# A minibinder interface on a DUF1540 domain

The target is a DUF1540 domain-containing protein from Lachnospiraceae, and the sequence used here may be a single domain of it. The binding site is formed by two stretches of the chain, both mostly loop with a few helical residues.

Target sequence: MPLLDCNVVECQHNDSNLCSKSNICVGGEQACSSDCTCCDSFQEKRLDSYSSSTGEASRPTSVTCEATNCAYNEKQLCAANQIGINGHNANAAEQTQCATFKPR

Starting 67-residue minibinder: NVVIDAEFEAFMRKALRLLGGLSRELQEAMARRMTSKFLLRRQGGAPSPAETERHLRVVLAYIRANQ

In silico complex, binder last:
Amino acid sequence: MPLLDCNVVECQHNDSNLCSKSNICVGGEQACSSDCTCCDSFQEKRLDSYSSSTGEASRPTSVTCEATNCAYNEKQLCAANQIGINGHNANAAEQTQCATFKPR
Amino acid sequence: NVVIDAEFEAFMRKALRLLGGLSRELQEAMARRMTSKFLLRRQGGAPSPAETERHLRVVLAYIRANQ
Repeated sequence: MPLLDCNVVECQHNDSNLCSKSNICVGGEQACSSDCTCCDSFQEKRLDSYSSSTGEASRPTSVTCEATNCAYNEKQLCAANQIGINGHNANAAEQTQCATFKPR
Repeated sequence: NVVIDAEFEAFMRKALRLLGGLSRELQEAMARRMTSKFLLRRQGGAPSPAETERHLRVVLAYIRANQ
């Protein structure tokens, strides 16, 4: 499982640049660059929420990934040692991306 | 309205290069992600849904006219 760093502080699941989900989904079927990918697990923070997570935030996160053109994609699982999710100021999943994406 | 300046034109050429020849469904999904991020980076904040849609339609029209 890759170590996950996430700068999307606007996400309900982000805690100190770690993700509280044990598994995330990266979209981007047939993507040829990071811009075409996204974190489909993004959820915008709500002011009335007392919980931002369904689990303990950690760097190790299981990553399911539809971007099969990524060099790290192995049967729709991410085999990278480390992955970054970017999306500063995002308020929707489409504004996030996998910054580690590498075309084959 | 949508201003087609040099930066947006370069962005549309990139979108054509990456998305040309893909199905309409994939083009729309990917172009939406690319366009939303382009606007967010350019203006330093999340675009409105209407602003995203206006730019997306121009990008898709460009791809379809040139693919």

All structures and changes in binding described here are computed, and none is confirmed by experiment.

The site spans target Gly27 to Cys38 and His88 to Gln97. In the starting model, binder helix 2 makes most of the contacts. Its Lys37 hydrogen-bonds to the backbone of both stretches, while its Arg41 and Lys14 of helix 1 form salt bridges with target Asp35. Every substitution below is in the binder, and each mutant is compared with the baseline, the best design up to that point.

## Helix 2 and its flanking loops

The first mutant combines Leu22 to Met with Met30 to His and gives a large predicted loss. In the baseline, binder Leu22 grazes target Gln30 from the loop before helix 2, and binder Met30 packs against target Gln30, Ala31 and Cys36. The mutant cannot be placed on the target with confidence, so neither substitution can be singled out.

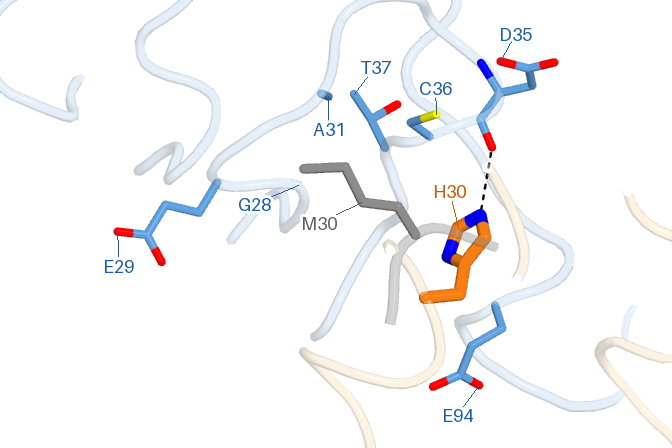
Met30 to His near target Glu29, Ala31 and Cys36, with the old side chain gray, the new one orange and target residues blue. These views use one predicted model apiece and draw its polar contacts as dashes; some don't hold up in repeat predictions, and the text doesn't count them.

Pairing Met30 to His with Ala31 to Gly makes predicted binding much stronger. The histidine keeps methionine's packing on target Ala31 and Cys36, trades Gln30 for Gly28, and hydrogen-bonds to the target backbone at Glu29 and Cys36. An imidazole ring can both donate and accept hydrogen bonds, which plausibly suits the exposed backbone of this stretch. Binder residue 31 has no lasting contact in either form, but its contribution cannot be separated. Both substitutions enter the baseline.

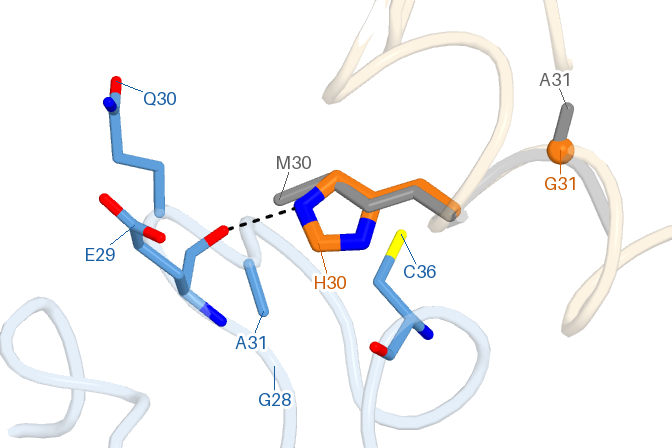
Met30 to His and Ala31 to Gly, shown with target Gly28, Glu29, Ala31 and Cys36.

Arg33 to His, together with Ala46 to Asn, is expected to hurt badly. Binder Arg33 hydrogen-bonds to the backbone of target Cys36 and lies against Cys36, Cys38 and Glu94, while binder Ala46 rests on target Asn91. The mutant has no reliable pose. Histidine may lack arginine's reach, though the asparagine could also be responsible.

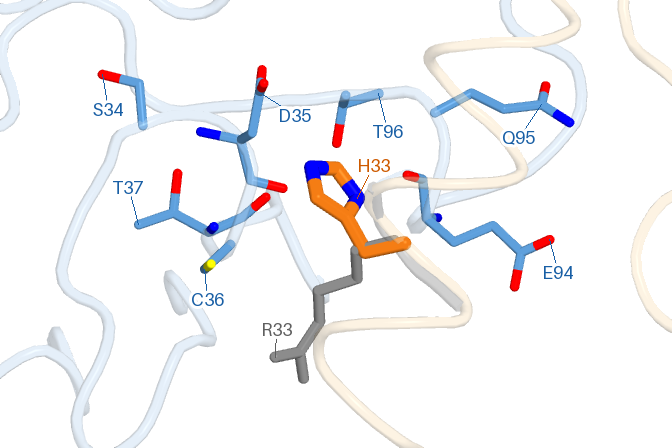
Arg33 to His, laid onto the earlier pose beside target Cys36, Thr37 and Glu94.

Arg32 to Ile with Arg33 to Gln is predicted to destabilize the complex severely. Both arginines lie against target Glu94, and without them the binding arrangement is uncertain. Removing positive charge beside an acidic residue is a plausible cause, although neither arginine is tested alone.

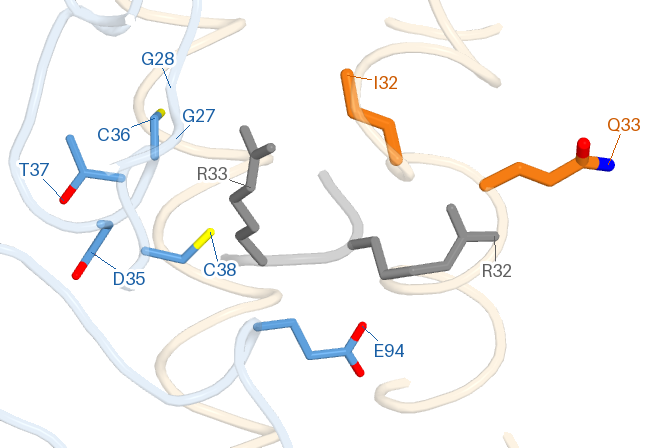
Arg32 to Ile and Arg33 to Gln, laid onto the earlier pose near target Cys36, Cys38 and Glu94.

Leu22 to Ile brings a large predicted loss. The leucine's light touch on target Gln30 disappears, which seems too little to explain the result. Isoleucine branches closer to the backbone and may alter the shape of the binder loop.

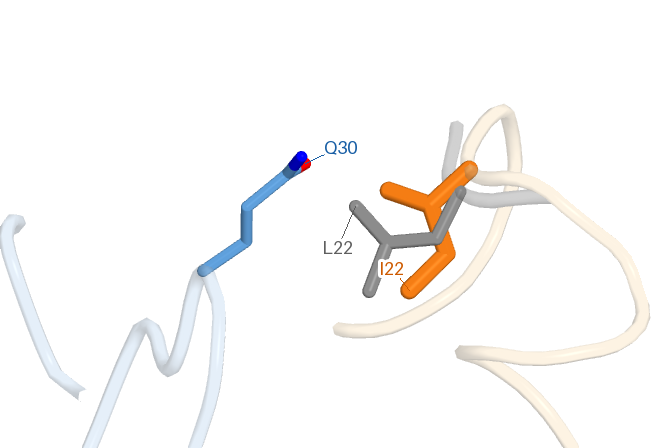
Leu22 to Ile, shown with target Gln30.

With His30 to Thr, predicted binding is far weaker, and the model settles on no clear pose. Threonine can form hydrogen bonds, but it is probably too short to bridge the target backbone at Glu29 and Cys36 as the ring does.

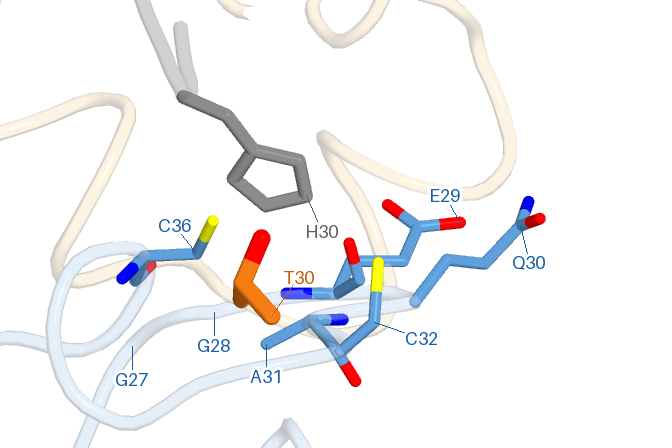
His30 to Thr, laid onto the earlier pose near target Gly28, Glu29 and Cys36.

## Helix 1 and its surroundings

Leu18 to Phe with Met34 to Ala is expected to hurt considerably. Binder Leu18 only brushes target Cys32 and Ser33, whereas binder Met34 packs on target Asp35 and Cys36. No dependable pose emerges. The aromatic ring might crowd the edge of the site, or alanine might leave a gap near its centre.

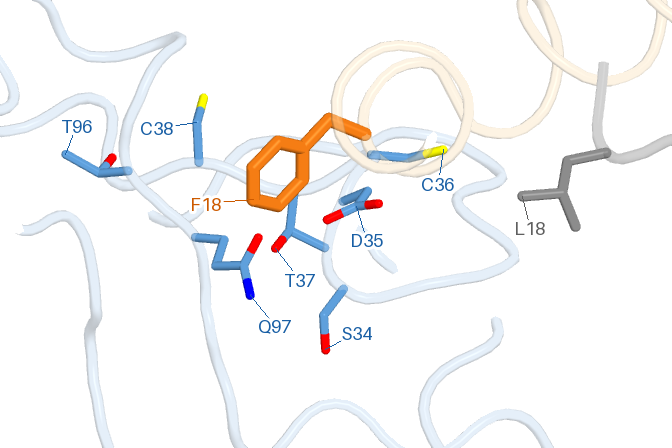
Leu18 to Phe, laid onto the earlier pose, with target Ser34, Asp35 and Cys36 among the residues drawn.

Leu18 to Glu yields a predicted gain. Where leucine made only glancing contact, glutamate packs on target Cys32 and hydrogen-bonds to Ser33. The likely explanation is that a flexible side chain with a polar tip suits this serine-bearing edge of the site. Glu18 is carried forward.

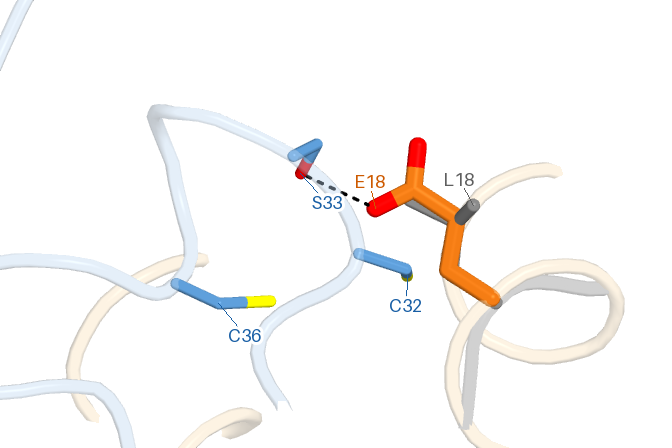
Leu18 to Glu, shown with target Cys32, Ser33 and Cys36.

Predicted binding is weaker when Leu22 to Met accompanies Leu26 to Met. Binder Met22 skims target Cys32 as well as Gln30, and binder Met26 packs on target Glu29 and Gln30 just as leucine did. These nearly unchanged contacts do not account for the loss, although methionine's greater flexibility may carry a cost.

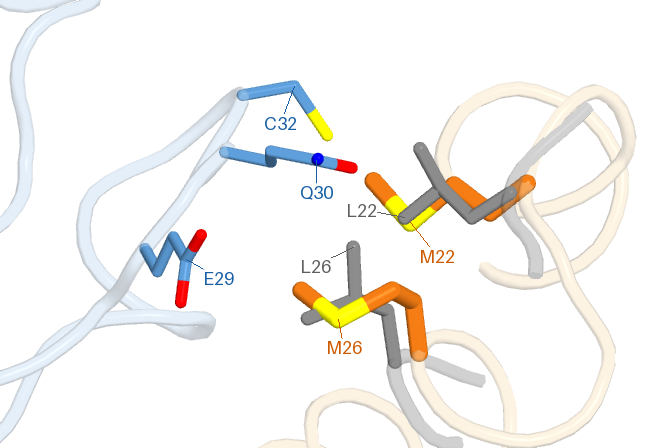
Leu22 to Met and Leu26 to Met beside target Glu29, Gln30 and Cys32.

Phe11 to Leu with Gly20 to Ala is predicted to stabilize the complex. Neither position touches the target consistently before or after, so the contacts offer no explanation. Helix 1 may pack differently, or alanine may stiffen the following loop. Both substitutions join the baseline.

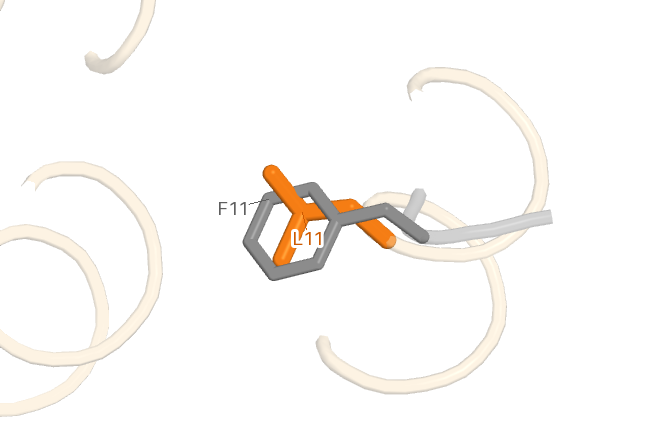
Phe11 to Leu, with no target residue close enough to be drawn.

## The loop after helix 2

Ala46 to Ile is predicted to destabilize the complex markedly. Isoleucine still rests on target Asn91, but contacts along helix 2 suffer. Binder Arg32 no longer packs on target Glu94, binder Ser36 loses its hydrogen bond to that residue, and binder Met34 leaves target Asp35. This suggests that extra bulk in the loop shifts the helix.

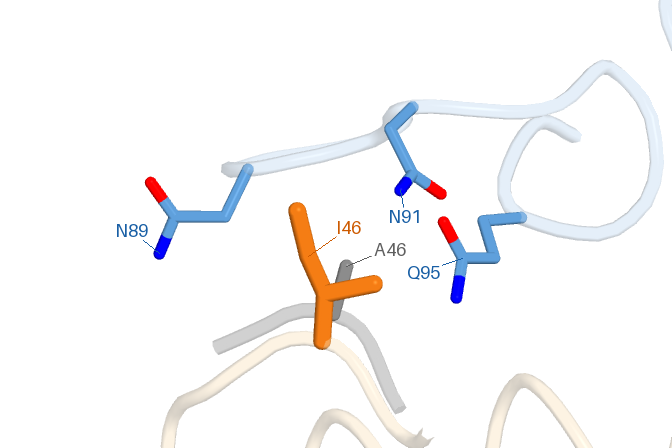
Ala46 to Ile, shown with target Asn89, Asn91 and Gln95.

A large predicted loss follows Gly44 to Arg with Ala46 to Thr. In the baseline, binder Gly44 lightly touches target Asn89 and binder Ala46 meets target Asn91, but the mutant's position is unresolved. Both replacements are larger, consistent with limited room here, and the loop may also need glycine's flexibility.

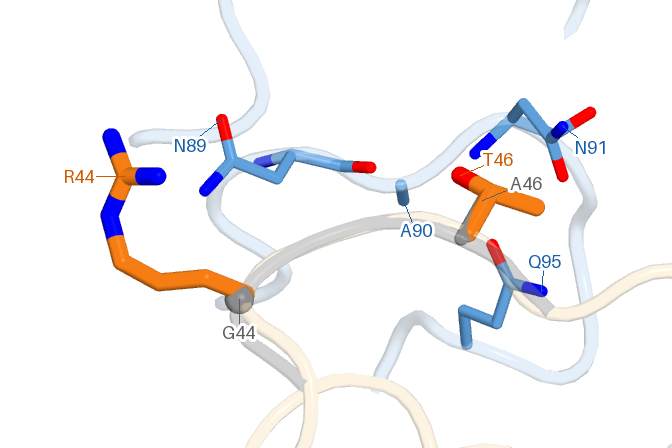
Gly44 to Arg and Ala46 to Thr, laid onto the earlier pose near target Asn89, Ala90 and Asn91.

## The surface facing target Glu29 through Cys36

Lys14 to Val with Leu26 to Asn is expected to hurt substantially. Valine cannot keep the salt bridge to target Asp35, and asparagine exchanges leucine's packing on target Glu29 and Gln30 for a hydrogen bond to Gln30. Binder Glu18 also stops packing on target Cys32. The new bond apparently fails to compensate, though the blame cannot be divided between the substitutions.

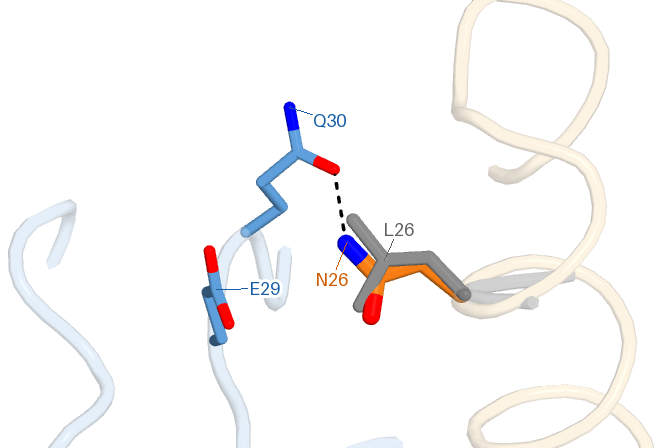
Leu26 to Asn, shown with target Glu29 and Gln30.

Leu26 to Phe leaves predicted binding much weaker, with no trustworthy pose. Since phenylalanine is also hydrophobic, the fit against target Glu29 and Gln30 probably depends on leucine's size and shape.

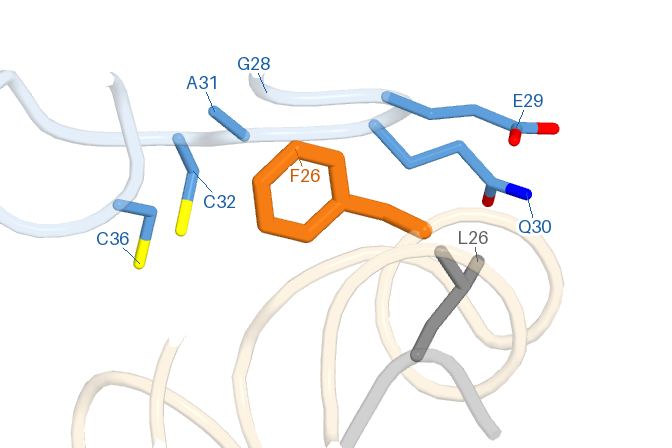
Leu26 to Phe, laid onto the earlier pose beside target Glu29, Gln30 and Ala31.

Combining Glu18 to Tyr with Arg33 to Leu produces a large predicted loss. The mutant replaces the side chains that hydrogen-bond to target Ser33 and the Cys36 backbone, and its placement is uncertain. Every mutant lacking binder Arg33 fares poorly in the predictions, but each carries a second substitution, so the evidence is circumstantial.

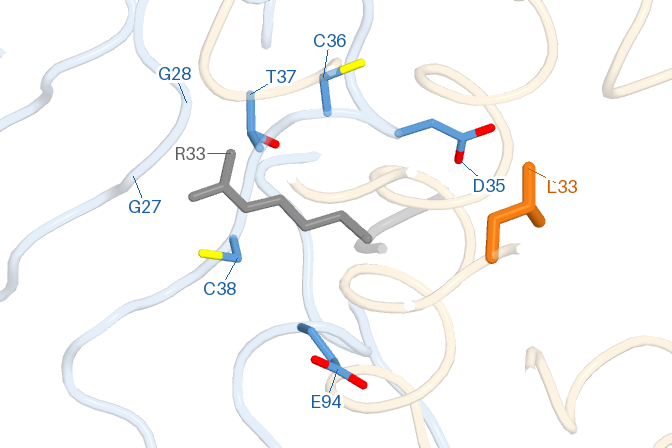
Arg33 to Leu, laid onto the earlier pose near target Cys36, Cys38 and Glu94.

His30 to Asp is predicted to destabilize the complex greatly, and again no pose is convincing. Like threonine, aspartate is shorter than histidine. When charged, it also cannot donate a hydrogen bond to the target backbone, and it may be repelled by target Glu29.

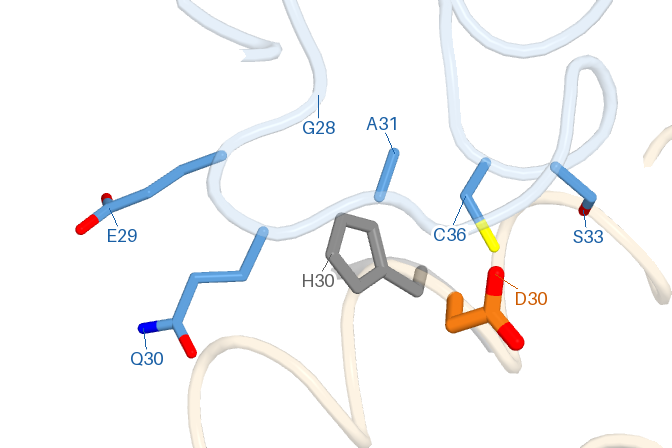
His30 to Asp, laid onto the earlier pose near target Glu29, Ala31 and Cys36.

Leu26 to Lys is expected to hurt sharply. Lysine forms a salt bridge with target Glu29 and still packs on Gln30, but the salt bridge between binder Arg41 and target Asp35 disappears. Together with the other replacements here, this suggests that leucine's packing helps seat helix 2 in a way a new polar contact does not.

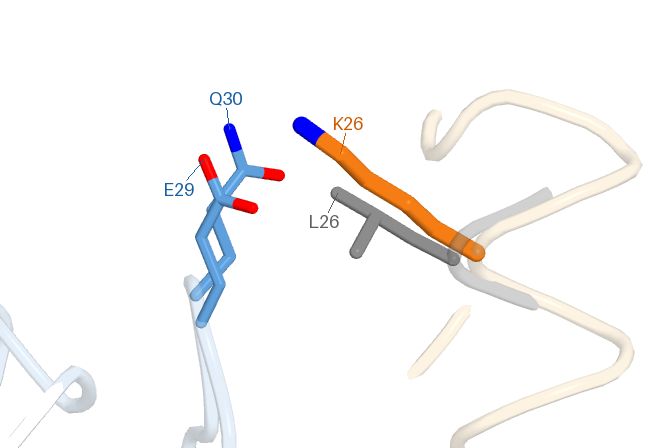
Leu26 to Lys, shown with target Glu29 and Gln30.

## The complete interface

The best design carries Phe11 to Leu, Leu18 to Glu, Gly20 to Ala, Met30 to His and Ala31 to Gly. Its interface is modelled with confidence, and its predicted binding is much stronger than that of the starting design.

Final sequence: NVVIDAEFEALMRKALRELAGLSRELQEAHGRRMTSKFLLRRQGGAPSPAETERHLRVVLAYIRANQ

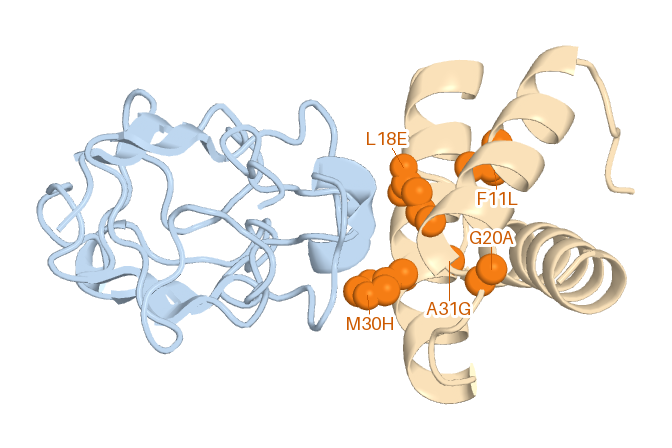
The whole final complex, with the target pale blue, the binder pale orange and the side chains that differ from the start as orange spheres.

The predictions favor a binder that satisfies the target's exposed backbone and complements its acidic residues. Binder His30 pairs with the target backbone at Glu29 and Cys36, and binder Glu18 supplies a polar partner for target Ser33. Long, basic side chains appear suited to binder positions 14 and 41, facing target Asp35, and to 32 and 33, beside target Glu94, although none is varied alone. Binder Lys37, Ser36 and Leu40 engage the stretch around target Gln95 but remain untested.

For packing, the models favor leucine at binder positions 22 and 26 and alanine at 46, with Met34 retained against target Asp35 and Cys36. They argue against short polar residues at binder position 30, isoleucine at 22, an aromatic or basic residue at 26, and added bulk at 46. A new hydrogen bond or salt bridge appears to be a poor trade when contacts elsewhere in the interface are lost.